# A nanobody against a MoaD/ThiS family protein

The target, a MoaD/ThiS family protein from Alteromonadaceae: MATVKFFASVREQLHTSEVAVSIHEMTGETSATVTELVTGMIKDDEKWQLLSAEHLLVAVNQTMSSRDTVIKDSDEIAFFPAVTGG

The starting nanobody, numbered sequentially along its chain: QVQLQESGGGLVQAGGSLRLSCAAAGRTDSLLSMGWFRQAPGKEREFVGTMNLGDGITYYADSVKGRFIISRDNAKNTVYLQMNSLKPEDTAVYYCAADSDEFPLGGDSLYWGQGTQVTVSS

Predicted starting complex, target first:
């Protein structure tokens, strides 16, 4: 199971701080990209559509990462909003 | 309610190190996170790193991972940014931020310091 965590306004809007997701059950593969994870979560419940917003920052195992980053079960994926400077 | 005071900015040669401090005063018991942002001239303010004050877990921007380290004192009222292997692109005004949420974000509860200039010469 991968751990998906949500911080700040993302957590508040979702009313959830973390969920466990099986990459294998979701995709049929041992790994996936963050994009593929989000797509699979949205198929299960549309409330996850928020996670597709491009301005949200993503971290994999505590490092800011791109949505093309490959993840597997046992990884931690965190979403949090970016501060946009004027 | 909360006042943040940065210190430690300055001029440093590329490859050098610098340590920023951010002291929090006031009603600090409601804070759940403290972190660092930076803004270079002509650019948007960008995230550098944050620390969850409950468990001490840190998150970093990819551009600084392995070079910058966030730490805190035992009282949890001061956080530090140790900046190593500095590059000219690290030149910016660095802002401390604190929030009553696990990650400092824009909003009514987010607190900001005044900023401290870091200039990295080649």
């Amino acid at each position: 199971m991968a751990t998906v965590k949500f911080f700040a306004s993302v957590r508040e809007q979702l009313h959830t701080s973390e969920v466990a997701v099986s990459i294998h059950e979701m995709t049929g593969e041992t790994s996936a990209t963050v994009t593929e994870l989000v797509t699979g979560m949205i198929k299960d419940d549309e409330k996850w559509q928020l996670l597709s917003a491009e301005h949200l920052l993503v971290a994999v195992n505590q490092t800011m990462s791109s949505r093309d980053t490959v993840i597997k079960d046992s990884d931690e994926i965190a979403f949090f909003p970016a501060v946009t400077g004027g | 309610q909360v006042q943040l005071q940065e210190s430690g900015g300055g001029l440093v040669q590329a490859g050098g190190s610098l340590r920023l401090s951010c002291a929090a005063a006031g009603r600090t018991d409601s804070l759940l996170s403290m972190g660092w942002f930076r803004q270079a001239p002509g650019k948007e303010r960008e995230f550098v790193g944050t620390m969850n004050l409950g468990d001490g877990i840190t998150y970093y921007a990819d551009s600084v991972k392995g070079r910058f380290i966030i730490s805190r004192d035992n009282a949890k009222n001061t956080v530090y940014l140790q900046m190593n292997s500095l590059k000219p692109e690290d030149t910016a005004v660095y802002y401390c931020a604190a929030d009553s949420d696990e990650f400092p974000l824009g909003g009514d509860s987010l607190y900001w310091g005044q900023g401290t200039q870091v200039t990295v010469s080649s």

All structures and binding effects here are computed predictions, and none has been measured.

## CDR2 and CDR3 around target F7 and R11

Is binding enhanced by the nanobody swaps T58->V, Y59->F, D101->N and F103->M? In CDR2, T58 grazes target Q62, while Y59 lies against target F7, A59, Q62 and A78 and hydrogen-bonds to target E76. In CDR3, D101 forms a salt bridge with target R11, and F103 rests on target F80.

No, predicted binding is diminished, and no reliable pose emerges. A hydroxyl, a charge and a ring at the interface vanish together, so none can be singled out.

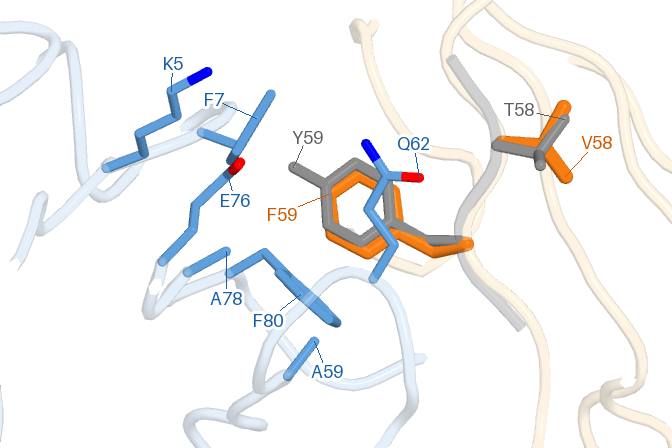
Y59->F and T58->V near target F7, Q62 and E76, with old side chains gray, new ones orange and target residues blue. Here and below, any dashes link polar atoms that lie close in one sampled model; the text goes by what most predictions agree on, which may be fewer bonds.

Would a mutant with D101->I, E102->M, F103->Y and L105->V lose grip? D101 and E102 both pair with target R11, E102 also touches target F7, F103 meets target F80, and L105 brushes target P81 and V83.

Yes, its predicted grip loosens, and its placement is uncertain. Removing both acids facing the arginine is one plausible cause.

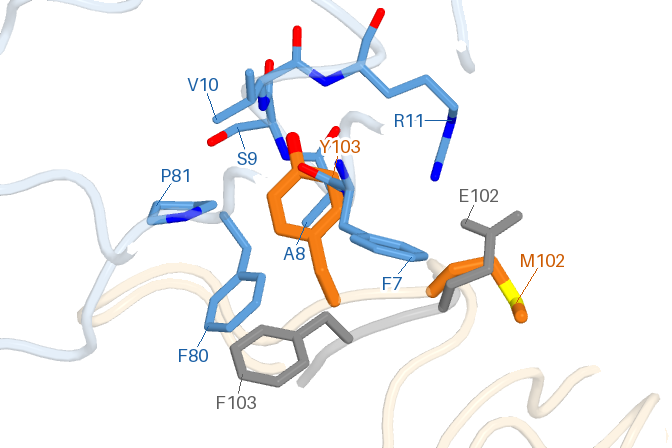
F103->Y and E102->M near target F7, R11 and F80.

Does the binder attach better after D101->G alone, which removes an acid paired with target R11?

No, it is predicted to attach less well, with no dependable pose. Glycine has no charge and adds flexibility, and either could matter.

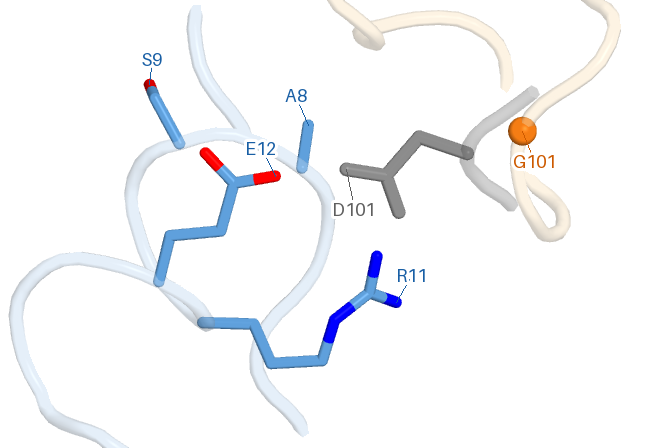
D101->G near target R11 and E12.

Would S109->A, at a CDR3 serine with no lasting target contact, beat the running best?

Probably not; they come out about even. The alanine also stays clear of the target, though binder D108 now touches target V83. The hydroxyl seems dispensable, and the swap is not kept.

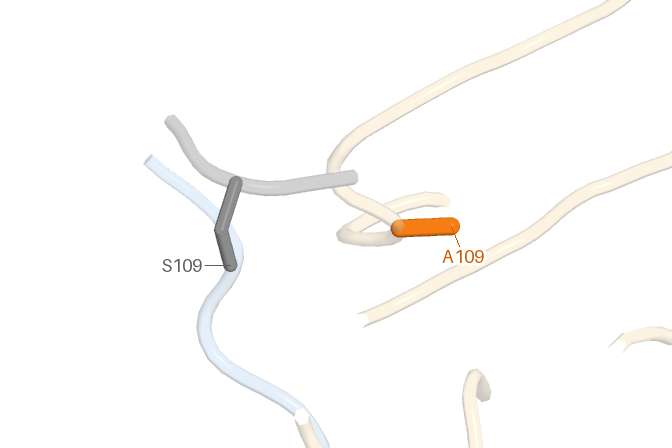
S109->A, with no target residue close enough to draw.

Is binding enhanced by I57->T, where the CDR2 isoleucine leans on target Q62?

No, predicted binding is diminished, and the pose is unresolved. Smaller, more polar threonine may cover the glutamine less well in this arrangement.

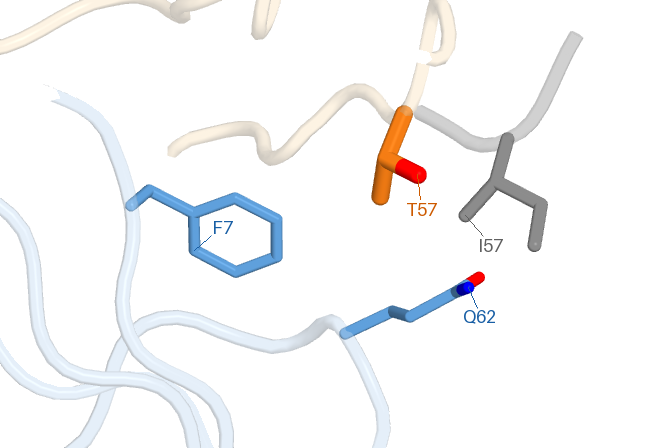
I57->T near target F7 and Q62.

Would I57->S, Y59->S, L105->R and G106->I cost the binder grip? I57 touches target Q62, Y59 spans the patch around target F7, and L105 and G106 skim target V83.

Yes, the modelled grip loosens, with no convincing pose. Serines probably leave much of the CDR2 contact unfilled, though the CDR3 swaps may contribute.

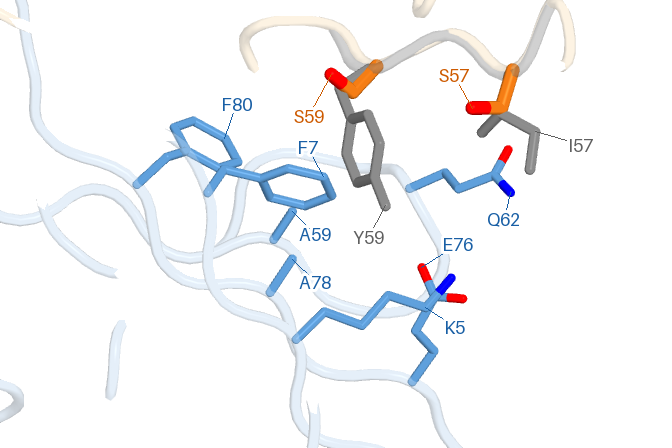
Y59->S and I57->S near target F7, Q62 and A78.

Does the binder attach better when D101->A replaces the acid that pairs with target R11?

No, it is expected to attach less well, and it cannot be placed reliably. Alanine is less flexible than glycine, so the missing acid looks the likelier problem.

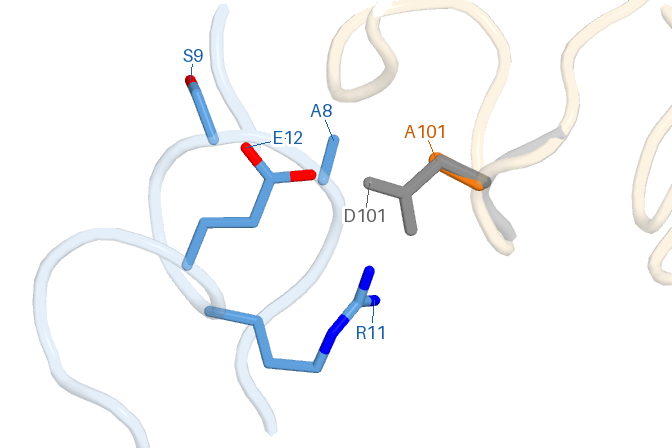
D101->A near target S9 and R11.

Would D101->L, a bulkier replacement for that same partner of target R11, beat the running best?

Probably not; it falls short in the prediction and has no clear pose. Three uncharged replacements of different sizes suggest that the starting pose relies on this salt bridge.

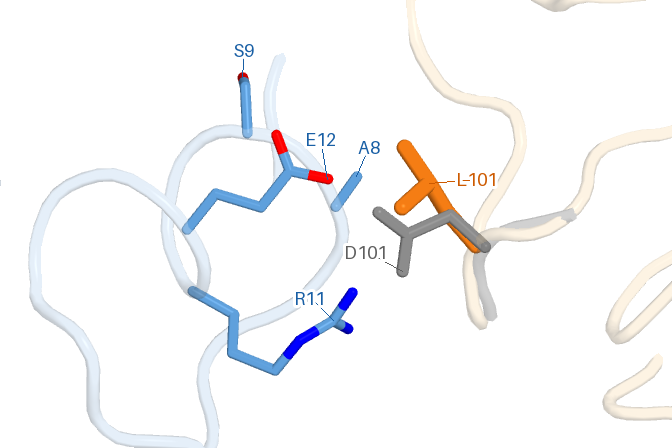
D101->L near target A8 and R11.

Is binding enhanced by F103->L, at the ring resting on target F80?

No, computed binding is diminished, without a trustworthy pose. Leucine is still hydrophobic, so a broad, flat ring may be what suits the target's phenylalanine.

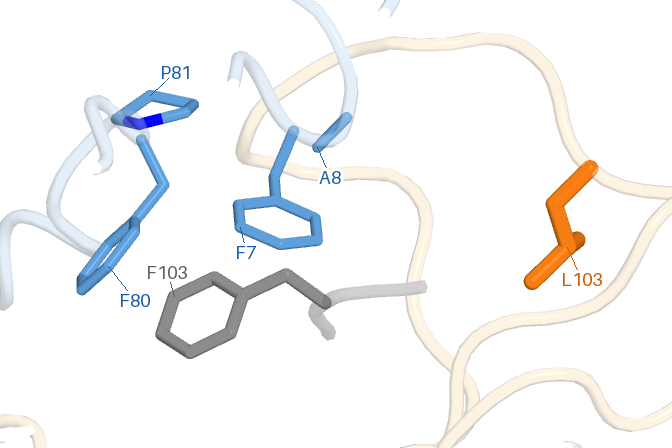
F103->L near target F7 and F80.

Would Y59->K loosen the grip, given that the tyrosine covers target F7, A59, Q62 and A78 and bonds to target E76?

Yes, the predicted grip loosens, and the pose is in doubt. Lysine could in principle pair with the glutamate, but it probably covers this largely nonpolar patch poorly.

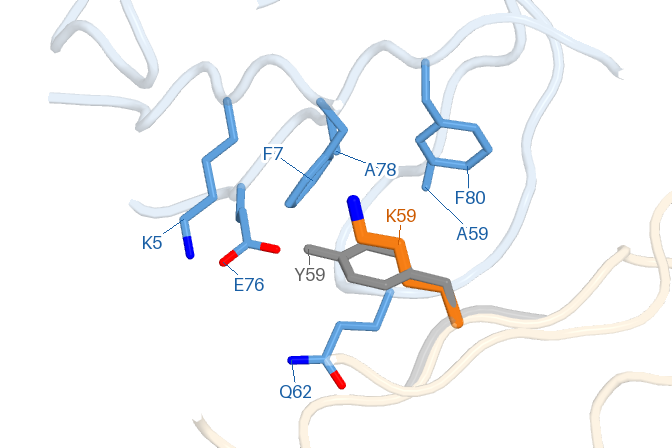
Y59->K near target F7, E76 and A78.

## CDR3 along target L57, F80 and T84

Does the binder attach better after P104->V, at a CDR3 proline that makes no steady contact with the target?

Yes, it is predicted to attach far better, and this mutant becomes the running best. The valine has no steady contact either, but the pose shifts. Binder T58 gains a backbone hydrogen bond to target Q62, and binder L105 reaches target L57. Proline restricts the backbone, so its removal may let the loop settle into a better fit.

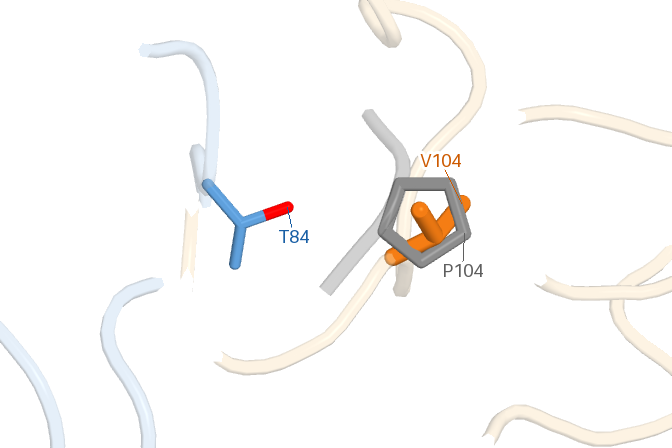
P104->V near target T84.

Would D99->N, F103->V, L105->V and D108->F together beat the new running best? D99 has no stable contact, F103 rests on target F7 and F80, L105 nestles against target L57, M64 and F80, and D108 grazes target V83, T84 and G85.

Probably not; the prediction falls far short. In a different pose, N99 bonds to the backbone of target Q62, F108 takes over target F7 and F80, and both new valines lose contact. They may be too short to hold the hydrophobic patch.

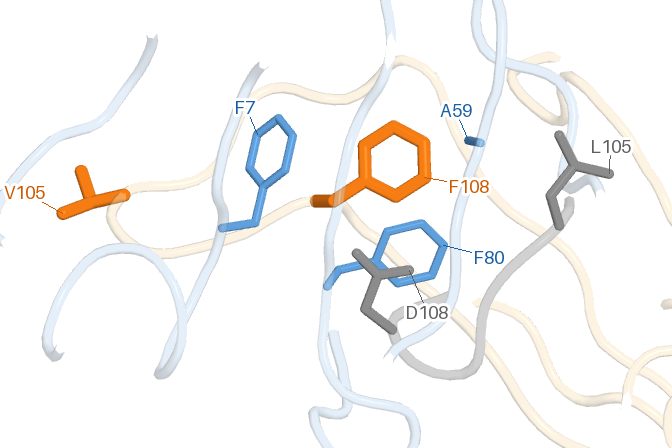
D108->F and L105->V near target F7 and F80.

Is binding enhanced by S100->V, L105->Q, G106->E and L110->S? Of these CDR3 residues, only L105 steadily touches the target, at L57, M64 and F80.

No, predicted binding is greatly diminished, and no firm pose is found. Polar glutamine on three hydrophobic residues is a likely cause, though it is not tested alone.

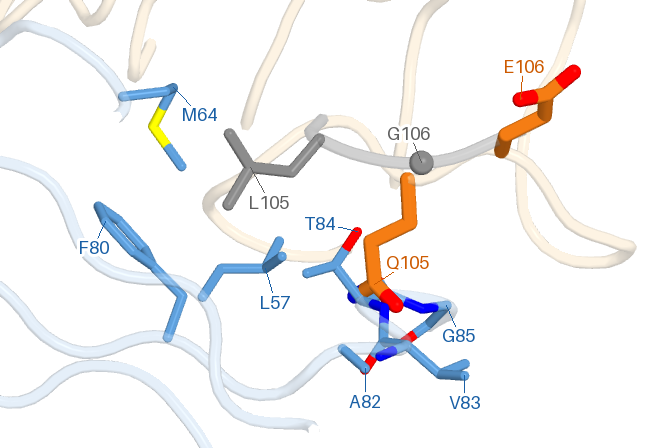
L105->Q and G106->E near target L57, M64, F80 and T84.

Would D101->G cost grip now that the aspartate, in the shifted pose, has no lasting target contact?

Yes, the computed grip loosens sharply, and the placement is unreliable. Contacts do not explain this; glycine may make the loop too floppy.

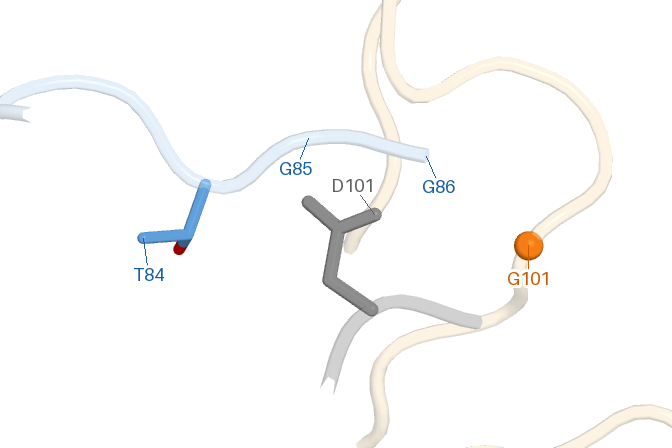
D101->G near target T84, G85 and G86.

Does the binder attach better after I57->T, D101->T, G106->T and S109->A? I57 only brushes target Q62, and the other three have no steady contact.

Yes, it is predicted to attach better, and all four swaps join the running best. T106 hydrogen-bonds to target T84, which T101 grazes, while T57 still brushes target Q62 and A109 stays clear. The new bond may help, but no swap is isolated. I57->T alone hurt the starting design, so its effect may depend on the pose or the accompanying swaps.

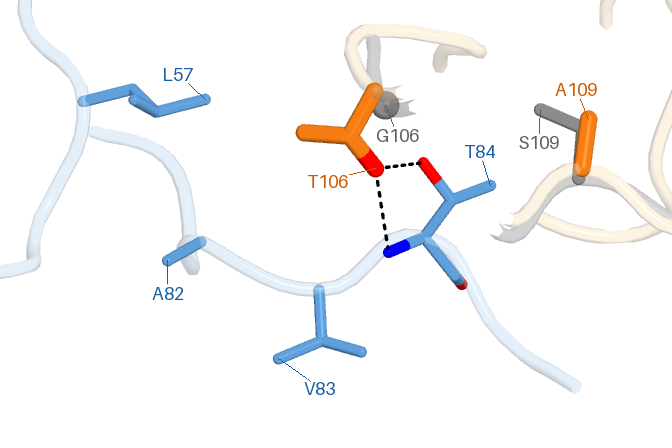
G106->T and S109->A near target V83 and T84.

## Both loops, from target Q62 to the tail

Would Y59->L, L105->R, T106->L and L110->M beat the running best? Y59 covers target F7, A59, Q62, A78 and F80, L105 meets target L57, M64 and F80, T106 bonds to target T84, and L110 has no steady contact.

Probably not; the mutant is predicted to fall far short and lacks a credible pose. Losing a ring and a hydrogen bond while putting charge on a hydrophobic patch could all contribute.

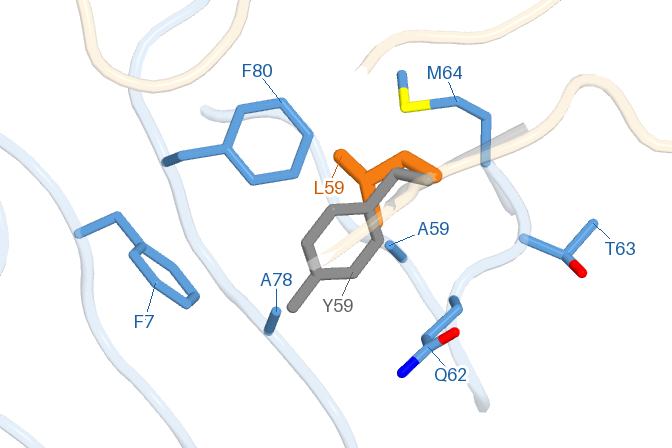
Y59->L near target F7, A78 and F80.

Is binding enhanced by T58->E, E102->L, T106->W and D108->N? The backbone of T58 bonds to target Q62. E102 touches target F7, bonds to the backbone of target A8 and pairs with target R11. T106 and D108 both bond to target T84.

No, modelled binding is greatly diminished, with no settled pose. Leucine cannot form the salt bridge, and tryptophan may crowd the target's tail, but the effects cannot be separated.

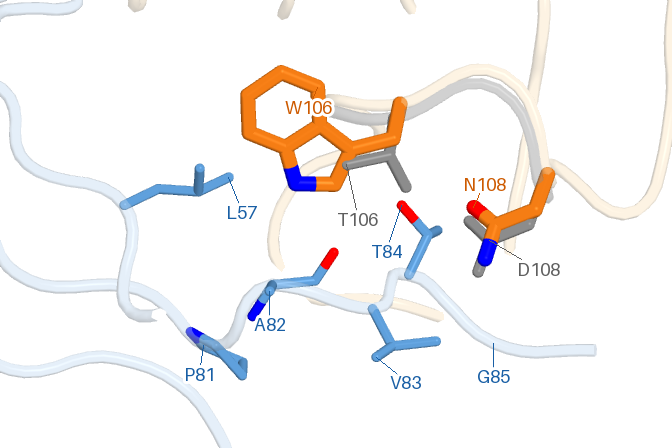
T106->W and D108->N near target V83, T84 and G85.

Would L105->F lose grip where the leucine fits against target L57, M64 and F80?

Yes, the predicted grip loosens. Phenylalanine touches the same three residues, but binder Y59 loses contact with target F7. The larger ring may nudge the rest of the interface out of place.

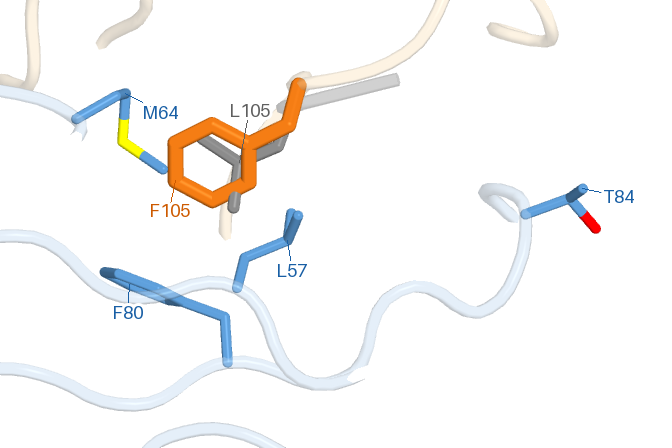
L105->F near target L57, M64 and F80.

Does the binder attach better after D99->Y, E102->Y, D108->S and A109->L? D99 rests on target T84, E102 engages target F7, A8 and R11, D108 bonds to the side chain and backbone of target T84, and A109 has no steady contact.

No, it is expected to attach far less well, and its pose is uncertain. Removing three acids together probably disrupts the polar contacts at both target R11 and T84.

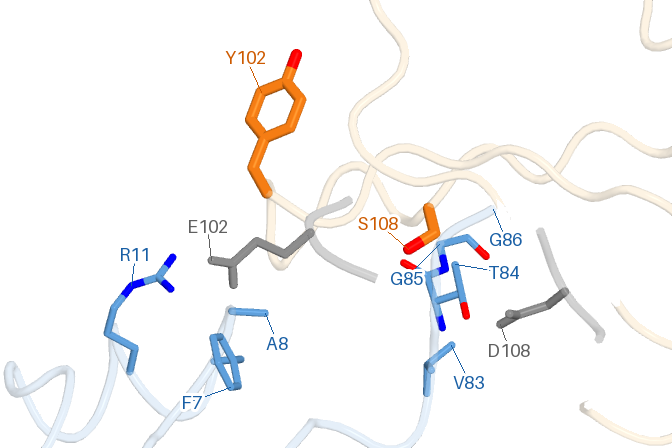
E102->Y and D108->S near target R11 and T84.

## The whole interface

The best design overall carries I57->T, D101->T, P104->V, G106->T and S109->A: QVQLQESGGGLVQAGGSLRLSCAAAGRTDSLLSMGWFRQAPGKEREFVGTMNLGDGTTYYADSVKGRFIISRDNAKNTVYLQMNSLKPEDTAVYYCAADSTEFVLTGDALYWGQGTQVTVSS

It is predicted to bind far better than the start, with a confidently modelled interface.

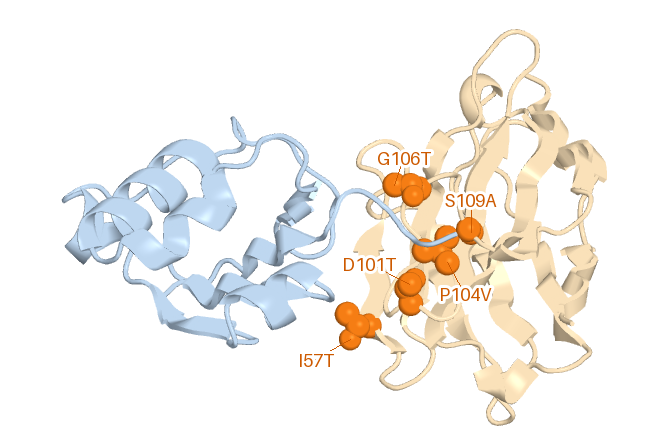
The final complex, with the target pale blue, the binder pale orange and side chains that differ from the start as orange spheres.

The predictions favor covering the target's hydrophobic face with aromatic rings at binder 59 and 103, both against target F7 and F80, and leucine at binder 105 against target L57, M64 and F80. Binder T58 and Y60 add backbone hydrogen bonds around target Q62 and M64.

At the edges, they favor an acid at binder 102 for target R11 and small hydrogen-bonding side chains, binder T106 and D108, for target T84, although these positions change only in groups. The largest predicted gain comes from valine in place of proline at binder 104, probably through loop shape.

Swaps to avoid, by these predictions, include glycine at binder 101, lysine at 59, leucine at 103 and phenylalanine at 105, along with combinations that strip the acids from CDR3 or put polar side chains on the hydrophobic face.